# Designing a minibinder for an oyster C-type lectin domain-containing protein

The target is a C-type lectin domain-containing protein from oysters (Ostreidae).

Target sequence: MNWSQSFFQLALWACVTIVTTSYGQVVGDQCSSPWVQYRDSCYIFATGYPEDWTEAGSFCSRLGAKLAEIGSADENNFLRLHAFEINPEGHFWVGGTDVLVDGQWIWISSQEKIEYTDWGPGEPNGAIREGCLMLNGGKYHFHWNDANCHSLQSFICEKQLDLGGSPSVIG

Starting binder: MKEAVVRGTVFWKDKDGKDKQFAVTYKTPASVSDEELIENFTELSKLIVPPDTEYEIEFERREL

Computed backbone of the complex, before any changes:
């Protein structure tokens, strides 16, 4: 037996062991279509019959979800890219509002103050009572805009991925 | 792997006879079967459409 064959067998087992250990623990996609996954959340992009912000929230609740709440740049970039790919000219309600206290933006479901922001140029402008948050498509590249809460828009629902109820066993 | 954009729409009439619809648009593998689309949208539609209400489902798709 020559050294090259022995090294090949060891390298193959090491690659298989490393790949199996690394990849055998990878959990597959756990959000069922039409939900799309980002990390531990599932999202639906509702694009049909446009709704005002309150009614959009009610639709999300029927799905066991809420209007999306954006806590990081990475989450925001995922949503903006996905929105562009599916409906580049769209406008999408998310769960931000300042209607409870003017100028104080919160996520309505968590009741947390919005710390991470992605306001478009000159937003929020407050010119007309525009107390609801949307991703503003087209030339605005889905940066944030404050809009009239009674405007009819598409919307994004978010639900937490339930890891405890359905084991995604690593095979 | 090729991807597609799918728009699924459910149509029904409310209790007053007014036309209602709801649509979802999402990115998925282009290889997705019609059977999988129908199954997933049927489950979603049952959450959205009022109980004991007839509804229709339509799909559109485009490859990226």
């Amino acid at each position: 037996m020559n050294w090259s064959q022995s090294f090949f067998q060891l390298a193959l087992w090491a690659c298989v062991t490393i790949v199996t250990t690394s990849y055998g623990q990878v959990v597959g996609d756990q959000c069922s279509s039409p939900w799309v996954q980002y990390r531990d959340s599932c999202y639906i992009f509702a694009t049909g019959y446009p709704e005002d912000w309150t009614e959009a929230g009610s639709f999300c609740s029927r799905l066991g979800a809420k209007l999306a709440e954006i806590g990081s740049a990475d989450e925001n970039n995922f949503l903006r890219l996905h929105a562009f790919e599916i409906n580049p000219e769209g406008h999408f309600w998310v769960g931000g509002t300042d209607v409870l206290v003017d100028g104080q933006w919160i996520w309505i479901s968590s009741q947390e103050k919005i710390e991470y922001t992605d306001w478009g140029p000159g937003e929020p402008n407050g010119a007309i009572r525009e107390g609801c948050l949307m991703l503003n498509g087209g030339k605005y590249h889905f940066h944030w805009n404050d809009a009239n809460c009674h405007s009819l828009q598409s919307f994004i629902c978010e639900k937490q991925l339930d890891l405890g109820g359905s084991p995604s066993v690593i095979g | 792997m090729k991807e597609a954009v799918v728009r699924g729409t459910v149509f029904w009439k409310d209790k007053d006879g007014k036309d209602k619809q709801f649509a979802v648009t999402y990115k998925t593998p282009a290889s997705v079967s019609d059977e999988e689309l129908i199954e997933n949208f049927t489950e979603l539609s049952k959450l959205i459409v009022p109980p004991d209400t007839e509804y229709e489902i339509e799909f559109e798709r485009r490859e990226l």

Every structure and outcome here is computed, and no affinity has been measured.

## 1. How does Glu3Met + Val5Ile + Arg7Lys + Ala23Gly stack up against the starting design?

Ahead in predicted binding, so it becomes the baseline. The contacts hardly change. On the binder's first strand, position 3 has no steady partner, 5 still rests on target Ile86, and 7 only grazes Thr47 and Gly48. On the second strand, Gly23 keeps alanine's backbone hydrogen bond to target Thr47. Losing a methyl may ease the fit, but no swap is tested alone.

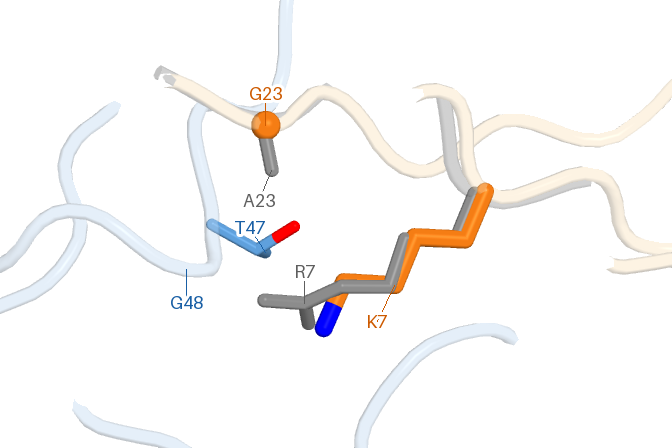
Ala23Gly and Arg7Lys near Thr47 and Gly48, with old side chains gray, new ones orange and target residues blue. Only one of the repeated predictions is pictured each time, with dashes for its possible hydrogen bonds; the text goes by what most predictions agree on, which may be fewer bonds.

## 2. Is Tyr26Glu + Leu47Phe a weaker or stronger partner for the target?

Apparently neither, by prediction, and the baseline stays. On the second strand, Glu26 trades tyrosine's packing on target Ser33 for a hydrogen bond and still touches Pro34. In the binder's helix, Phe47 only brushes target Leu63, where leucine packs, while Leu44 gains target Pro34 and Trp35. Gains and losses may cancel.

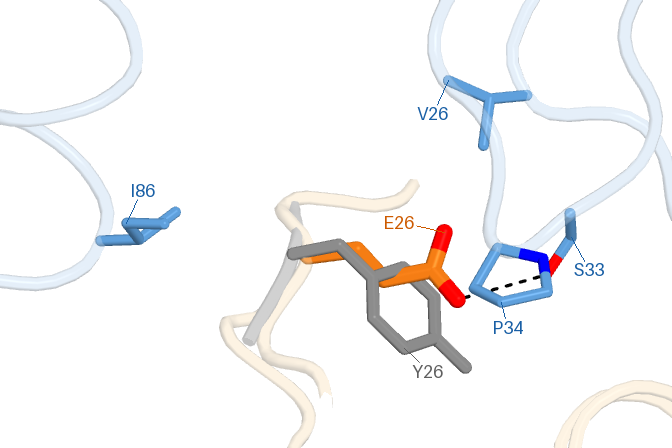
Tyr26Glu with target Val26, Ser33, Pro34 and Ile86, the old binder overlaid on the new pose.

## 3. Does Lys27Arg + Asn40Asp make the binder stick better?

No, predicted binding is worse. On the second strand, Arg27 preserves lysine's salt bridge to target Glu85 but not its packing. In the helix, Asp40 touches target Ser33 as asparagine does. The binder shifts position, perhaps because of the looser fit or the new negative charge.

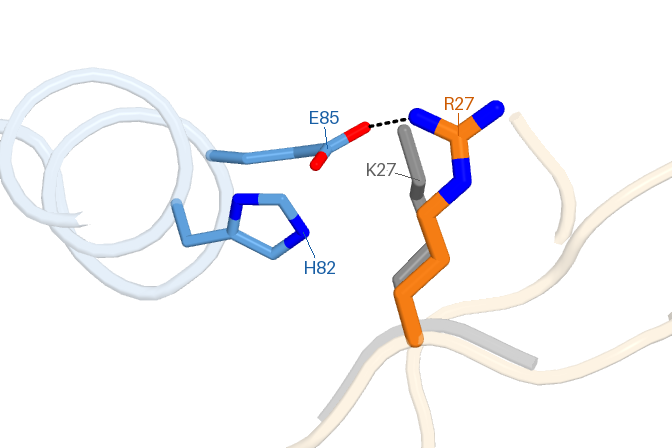
Lys27Arg beside target His82 and Glu85.

## 4. How does Lys20Asn + Ile48His compare with the baseline?

Far behind in predicted binding. Strand position 20 loses only a glancing touch on target Tyr49. In the helix, His48 keeps target Phe59 and hydrogen-bonds to target Arg62, but gives up isoleucine's contact with Leu63. Binder Phe22 also leaves target Ala46. A polar ring probably suits this greasy patch poorly.

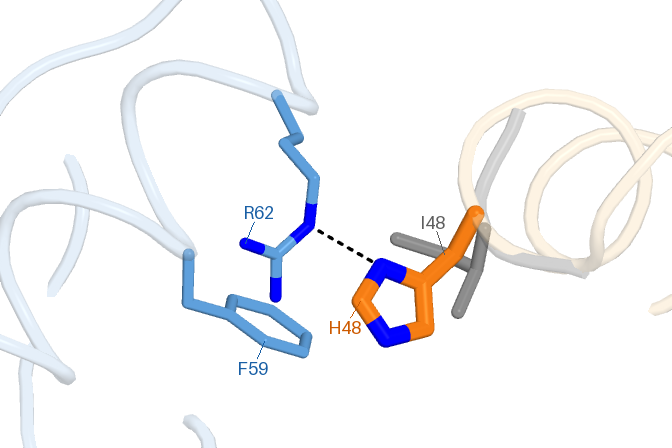
Ile48His with target Phe59 and Arg62, the old binder overlaid on the new pose.

## 5. Is Tyr26Trp + Phe59Ile a weaker or stronger partner?

Stronger, the prediction says, and both swaps join the baseline. Trp26 stays on target Pro34 and now hydrogen-bonds to Ser33, which its ring NH is equipped to do. Binder Thr25 gains a backbone hydrogen bond to target Thr47, and Leu44 reaches Pro34 and Trp35. Binder position 59, on the third strand, has no steady target contact either way, though it could matter through the fold.

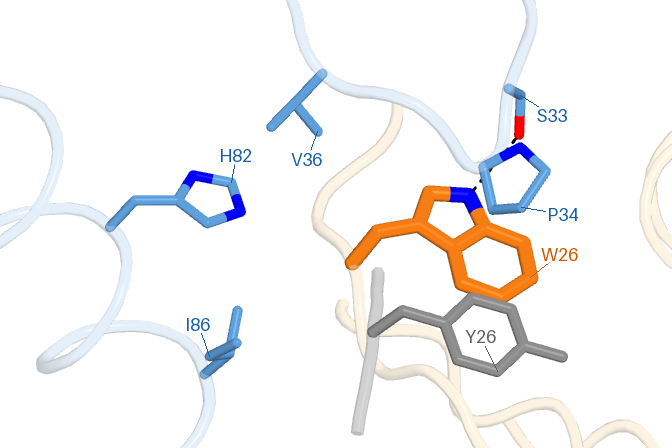
Tyr26Trp among target Ser33, Pro34, Val36, His82 and Ile86.

## 6. Does Ile5Leu + Lys27Arg + Glu39Gln + Asn40Thr improve binding?

No, predicted binding stays roughly where it is, and so does the baseline. Leu5 and Thr40 keep their contacts with target Ile86 and Ser33, and helix position 39 has none. This time Arg27 both packs on target Glu85 and pairs with its charge, so arginine can serve here. The pose moves and binder Leu44 loses target Trp35, at little apparent cost.

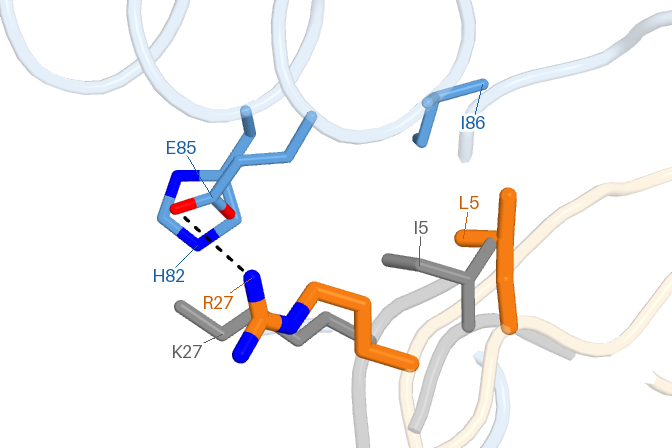
Lys27Arg and Ile5Leu near target His82, Glu85 and Ile86.

## 7. Where does Asp16Asn + Glu63Asp stand against the baseline?

Roughly level in predicted binding, so neither swap is kept. Binder positions 16, in a loop, and 63, on the third strand, have no steady target contact before or after. Mild changes off the interface plausibly matter little.

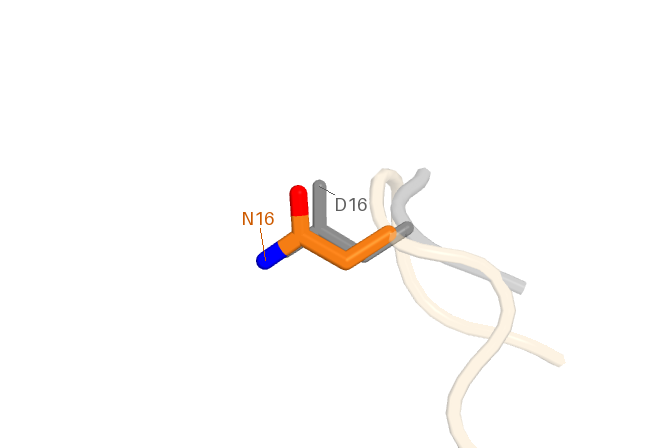
Asp16Asn, with no target residue close enough to draw.

## 8. Is Lys27Glu + Glu43Asp + Leu47Phe + Tyr55His weaker or stronger?

Much weaker, by prediction. Glu27 replaces the salt bridge with a negative charge beside target Glu85, and repulsion is the likeliest cause. Phe47 still packs on target Leu63, while helix position 43 and loop position 55 make no steady contact. The binder shifts, parting Ile5 from target Ile86 and costing Thr25 its backbone bond to Thr47.

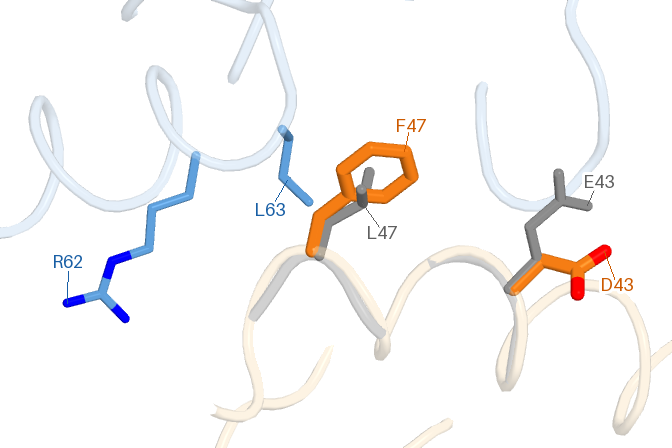
Leu47Phe and Glu43Asp with target Arg62 and Leu63, the old binder overlaid on the new pose.

## 9. Does Gly23Asp + Lys27Gln tighten the binder's hold?

No, predicted binding falls sharply. The baseline's Gly23 makes backbone hydrogen bonds to both Thr47 and Gly48 of the target. Asp23 presses on those residues and keeps only the Thr47 bond, suggesting crowding. Neutral Gln27 cannot form a salt bridge and scarcely reaches target Glu85. As the pose moves, binder Ile5 loses target Ile86, and Gln21 and Thr25 each lose a hydrogen bond.

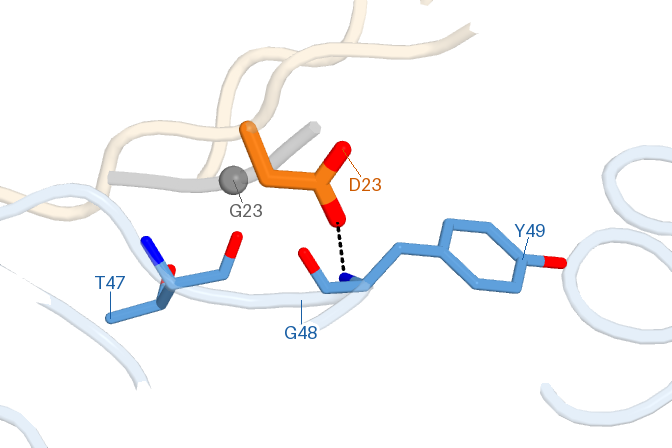
Gly23Asp against target Thr47, Gly48 and Tyr49.

## 10. How does Phe22Ile + Gly23His measure up to the baseline?

Far behind, as modelled. On the second strand, Phe22 spans target Ala46, Phe59 and Phe155, whereas the smaller Ile22 reaches only Phe59. His23, like aspartate, leans on the target loop and loses the Gly48 bond. The pose shifts, with the same losses at binder Ile5, Gln21 and Thr25. A new hydrogen bond from binder Asn40 to target Ser33 evidently cannot compensate.

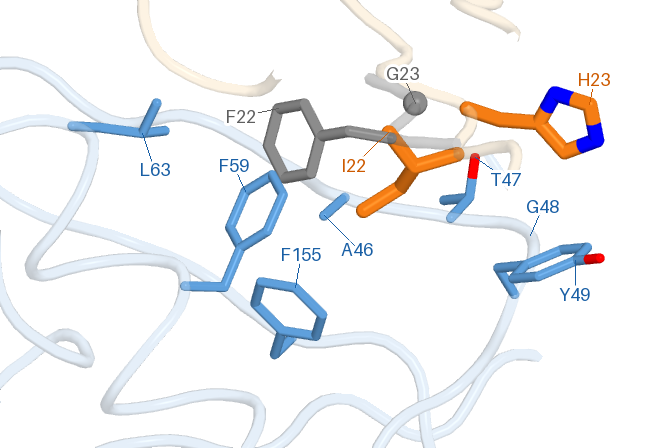
Phe22Ile and Gly23His with target Ala46, Thr47, Gly48, Tyr49, Phe59, Leu63 and Phe155.

## 11. Is Ile5Met + Trp26Leu + Leu47Trp + Tyr55Glu a weaker or stronger partner?

Much weaker, the model suggests. Leu26 keeps target Pro34 but has no way to hold tryptophan's hydrogen bond to Ser33. Met5 adds target Glu85 to its Ile86 contact, bulky Trp47 stays on Leu63, and position 55 remains clear of the target. Binder Phe41 gains Pro34, but the pose shifts and Thr25 loses its backbone bond to target Thr47. Extra packing need not mean a better fit.

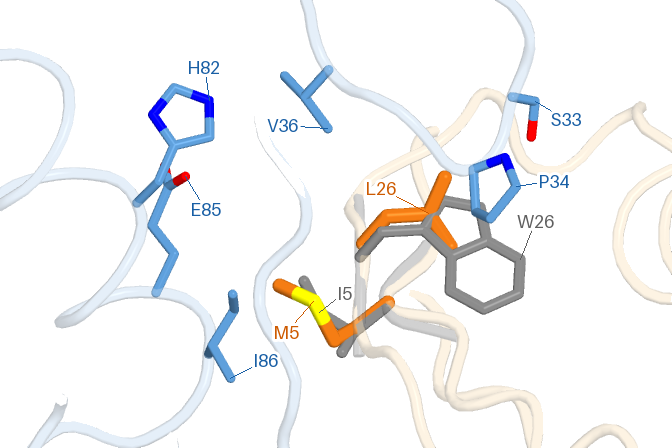
Trp26Leu and Ile5Met among target Ser33, Pro34, Val36, His82, Glu85 and Ile86.

## 12. Does Thr25Gln + Lys27Ile + Lys46Asn + Tyr55Gln help the binder stick?

No, it lowers predicted binding. In the middle of the second strand, Gln25 retains most of threonine's contacts, including backbone pairing with target Phe45, but drops the backbone bond to Thr47. Ile27 packs on target His82 and Glu85 with no charge to offer. Binder positions 46, in the helix, and 55 have no steady contact, so the two lost polar links are the likelier explanation.

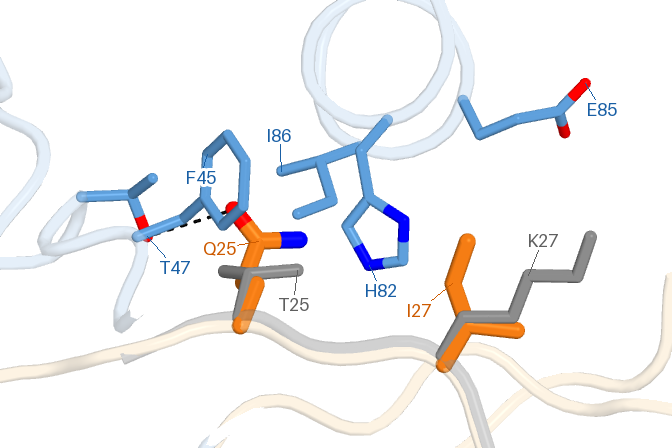
Thr25Gln and Lys27Ile with target Phe45, Thr47, His82, Glu85 and Ile86.

## 13. How does Ile5Val + Gly23Ala + Trp26Tyr + Glu56Lys stack up against the baseline?

Far behind in predicted binding. Three swaps restore starting residues. Val5 still touches target Ile86, Ala23 keeps both backbone bonds, and Tyr26 packs on Ser33 instead of hydrogen-bonding to it. On the third strand, Lys56 loses a faint contact with target Ala14. Binder Asn40 gains a Ser33 bond, but Thr25 loses its backbone bond to target Thr47, Leu44 loses Trp35 and Ile48 loses Leu63. No single change clearly explains so large a drop.

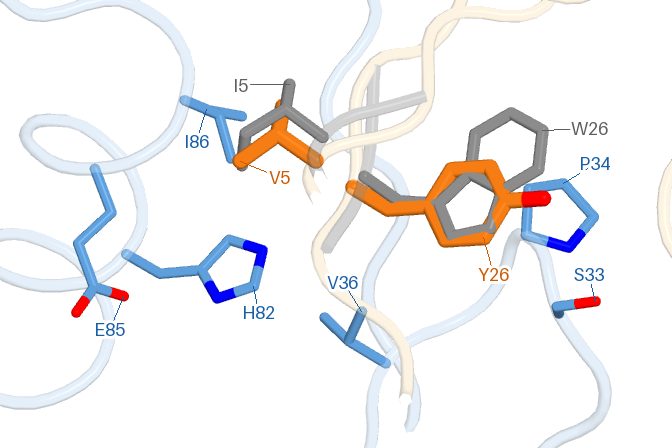
Trp26Tyr and Ile5Val among target Ser33, Pro34, Val36, His82, Glu85 and Ile86.

## 14. Is Phe22Leu + Thr25Ser + Leu37Gln + Arg62His weaker or stronger?

Weaker, by prediction. Leu22 keeps target Phe59 and Phe155 but not Ala46. Ser25, a methyl short of threonine, loses both packing and a backbone bond with target Thr47. Binder positions 37 (helix) and 62 (third strand) are marginal contacts at most. Binder Gln21, Gly23 and Trp26 each lose a hydrogen bond too, suggesting that smaller side chains seat the whole strand less well.

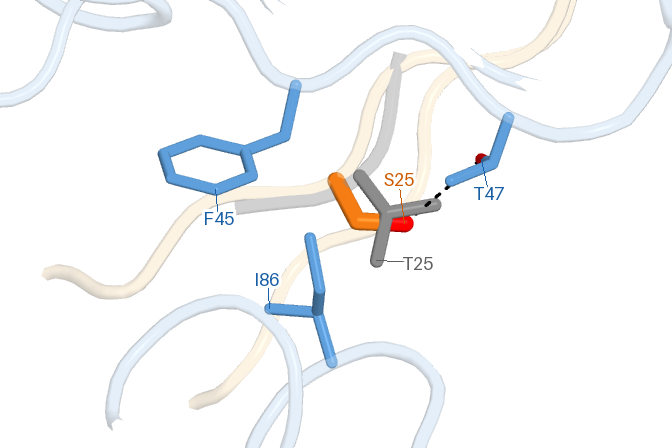
Thr25Ser beside target Phe45, Thr47 and Ile86.

## 15. Does Gln21Ile + Val24Thr + Glu43Ile + Lys46His make the binder stick better?

No, predicted binding is much worse. On the second strand, Ile21 still packs on target Tyr49 but lacks the amide that bonds glutamine to the Gly48 backbone. Thr24 keeps valine's packing on target Pro34 and Ile44 and adds a bond to the Phe45 backbone, while binder positions 43 and 46 make no steady contact. Although binder Asn40 also gains a Ser33 bond, the pose shifts, Ile5 leaves target Ile86 and Thr25 loosens from Thr47. The new bonds may come at the expense of the strand's alignment.

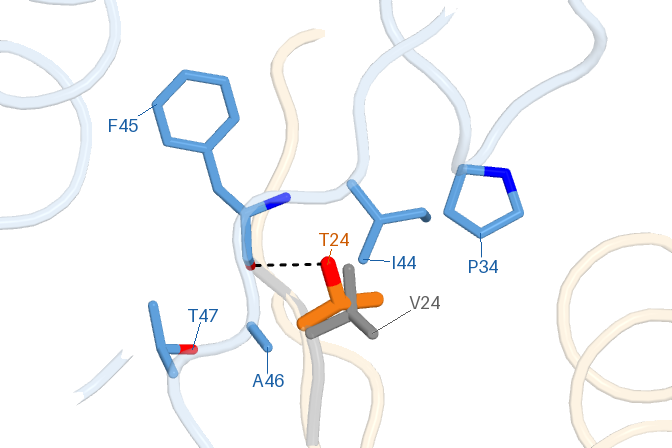
Val24Thr with target Pro34, Ile44, Phe45, Ala46 and Thr47.

## 16. Where does Lys7Ala + Gly8Leu + Lys20Arg + Trp26Phe land relative to the baseline?

Ahead in predicted binding, and all four swaps carry forward. Phe26 packs on target Ser33 and Pro34, giving up tryptophan's hydrogen bond, while binder Asn40 switches from packing on Ser33 to bonding with it. Binder strand positions 7, 8 and 20 have no steady target contact. Replacing flexible Gly8 could firm up the sheet, but the credit cannot be divided.

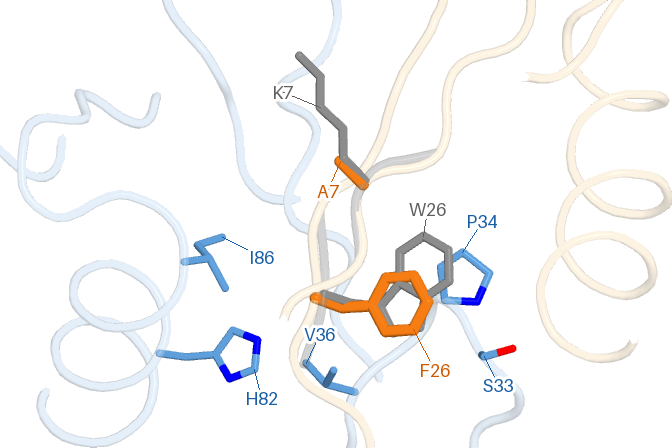
Trp26Phe and Lys7Ala with target Ser33, Pro34, Val36, His82 and Ile86, the old binder overlaid on the new pose.

## 17. Is Phe22Tyr + Thr25Met + Ile48Leu + Arg62Lys a weaker or stronger partner?

Much weaker, as computed. Tyr22 trades target Ala46 for Tyr49 and hydrogen-bonds to target Glu51 and Arg62, so its hydroxyl may draw the ring out of place. Met25 loses both of threonine's hydrogen bonds to target Thr47. Leu48 keeps target Phe59 and Leu63 but not Arg62, and binder Lys62 loses only faint contacts. Binder Leu44 also comes away from target Trp35 and Ile44.

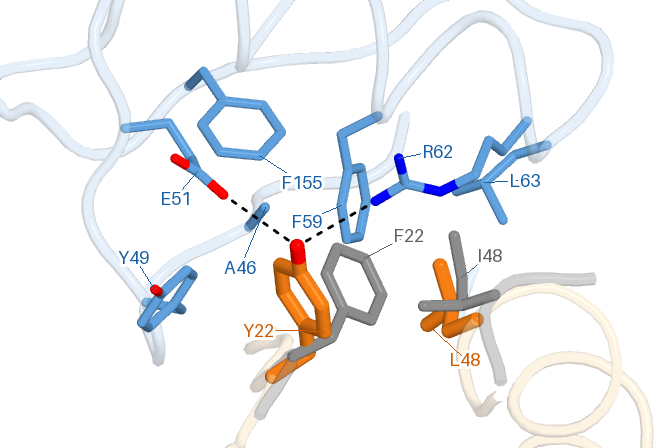
Phe22Tyr and Ile48Leu with target Ala46, Tyr49, Glu51, Phe59, Arg62, Leu63 and Phe155.

## 18. Does Gly23Ser + Leu37Trp + Phe41Glu + Glu43Asp improve binding?

No, predicted binding drops steeply. Even small Ser23 presses on target Thr47 and loses the Gly48 bond, and binder Gln21 and Thr25 again lose a hydrogen bond each. In the helix, Trp37 gains packing on target Ser33, Glu41 loses a light touch on Pro34, and position 43 stays out of contact. Binder Asn40 moves its bond to the Ser33 backbone, and Lys27 gains target His82. Crowding at 23 is plausible, though replacing hydrophobic Phe41 with a charge could also unsettle the fold.

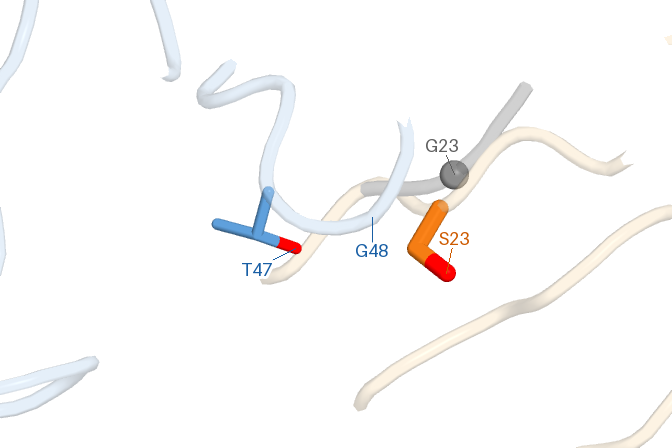
Gly23Ser beside target Thr47 and Gly48.

## What this target wants from a binder

The best design is variant 16, which combines the swaps from variants 1, 5 and 16. Its predicted binding is far better than the start's, and its interface is modelled with confidence.

Final binder: MKMAIVALTVFWKDKDGKDRQFGVTFKTPASVSDEELIENFTELSKLIVPPDTEYEIEIERREL

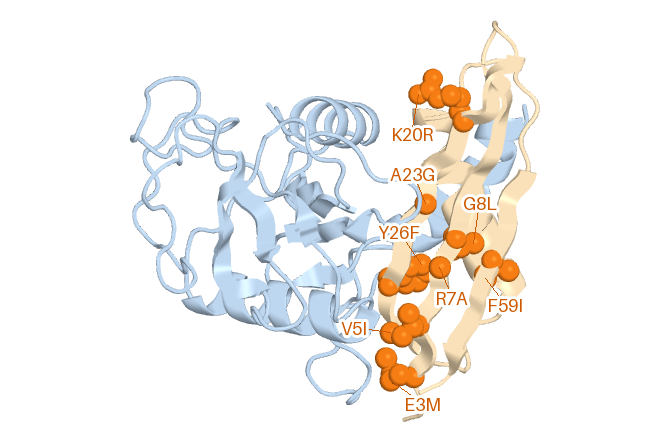
The final complex, with the target pale blue, the binder pale orange and side chains that differ from the start as orange spheres.

Swaps always come in groups, so these preferences are inferences. Above all, the predictions favor a binder strand that pairs its backbone with target Phe45, Thr47 and Gly48. Glycine suits binder position 23, where every variant that adds a side chain fares far worse. Threonine suits 25, combining hydrogen bonds to target Thr47 with packing on Thr47 and Ile86. Binder Gln21 adds a bond to the Gly48 backbone, and a positive charge at 27, preferably lysine, meets target Glu85.

Around that strand, the predictions favor well-fitted hydrophobic side chains. Binder Phe22 covers target Ala46 and Phe59, Val24 and Phe26 rest on Pro34, and Ile5 lies on Ile86. Position 26 allows some variety, with tryptophan also appearing in an improved design and glutamate in a level one. From the binder's helix, Leu44, Leu47 and Ile48 gather around target Leu63, while Asn40 bonds to Ser33.

The predictions argue against bulk at binder position 23, a neutral or negative residue at 27, histidine at 48, and replacing Phe22 or Thr25. A new contact seems a poor trade whenever it loosens the pairing between the two backbones.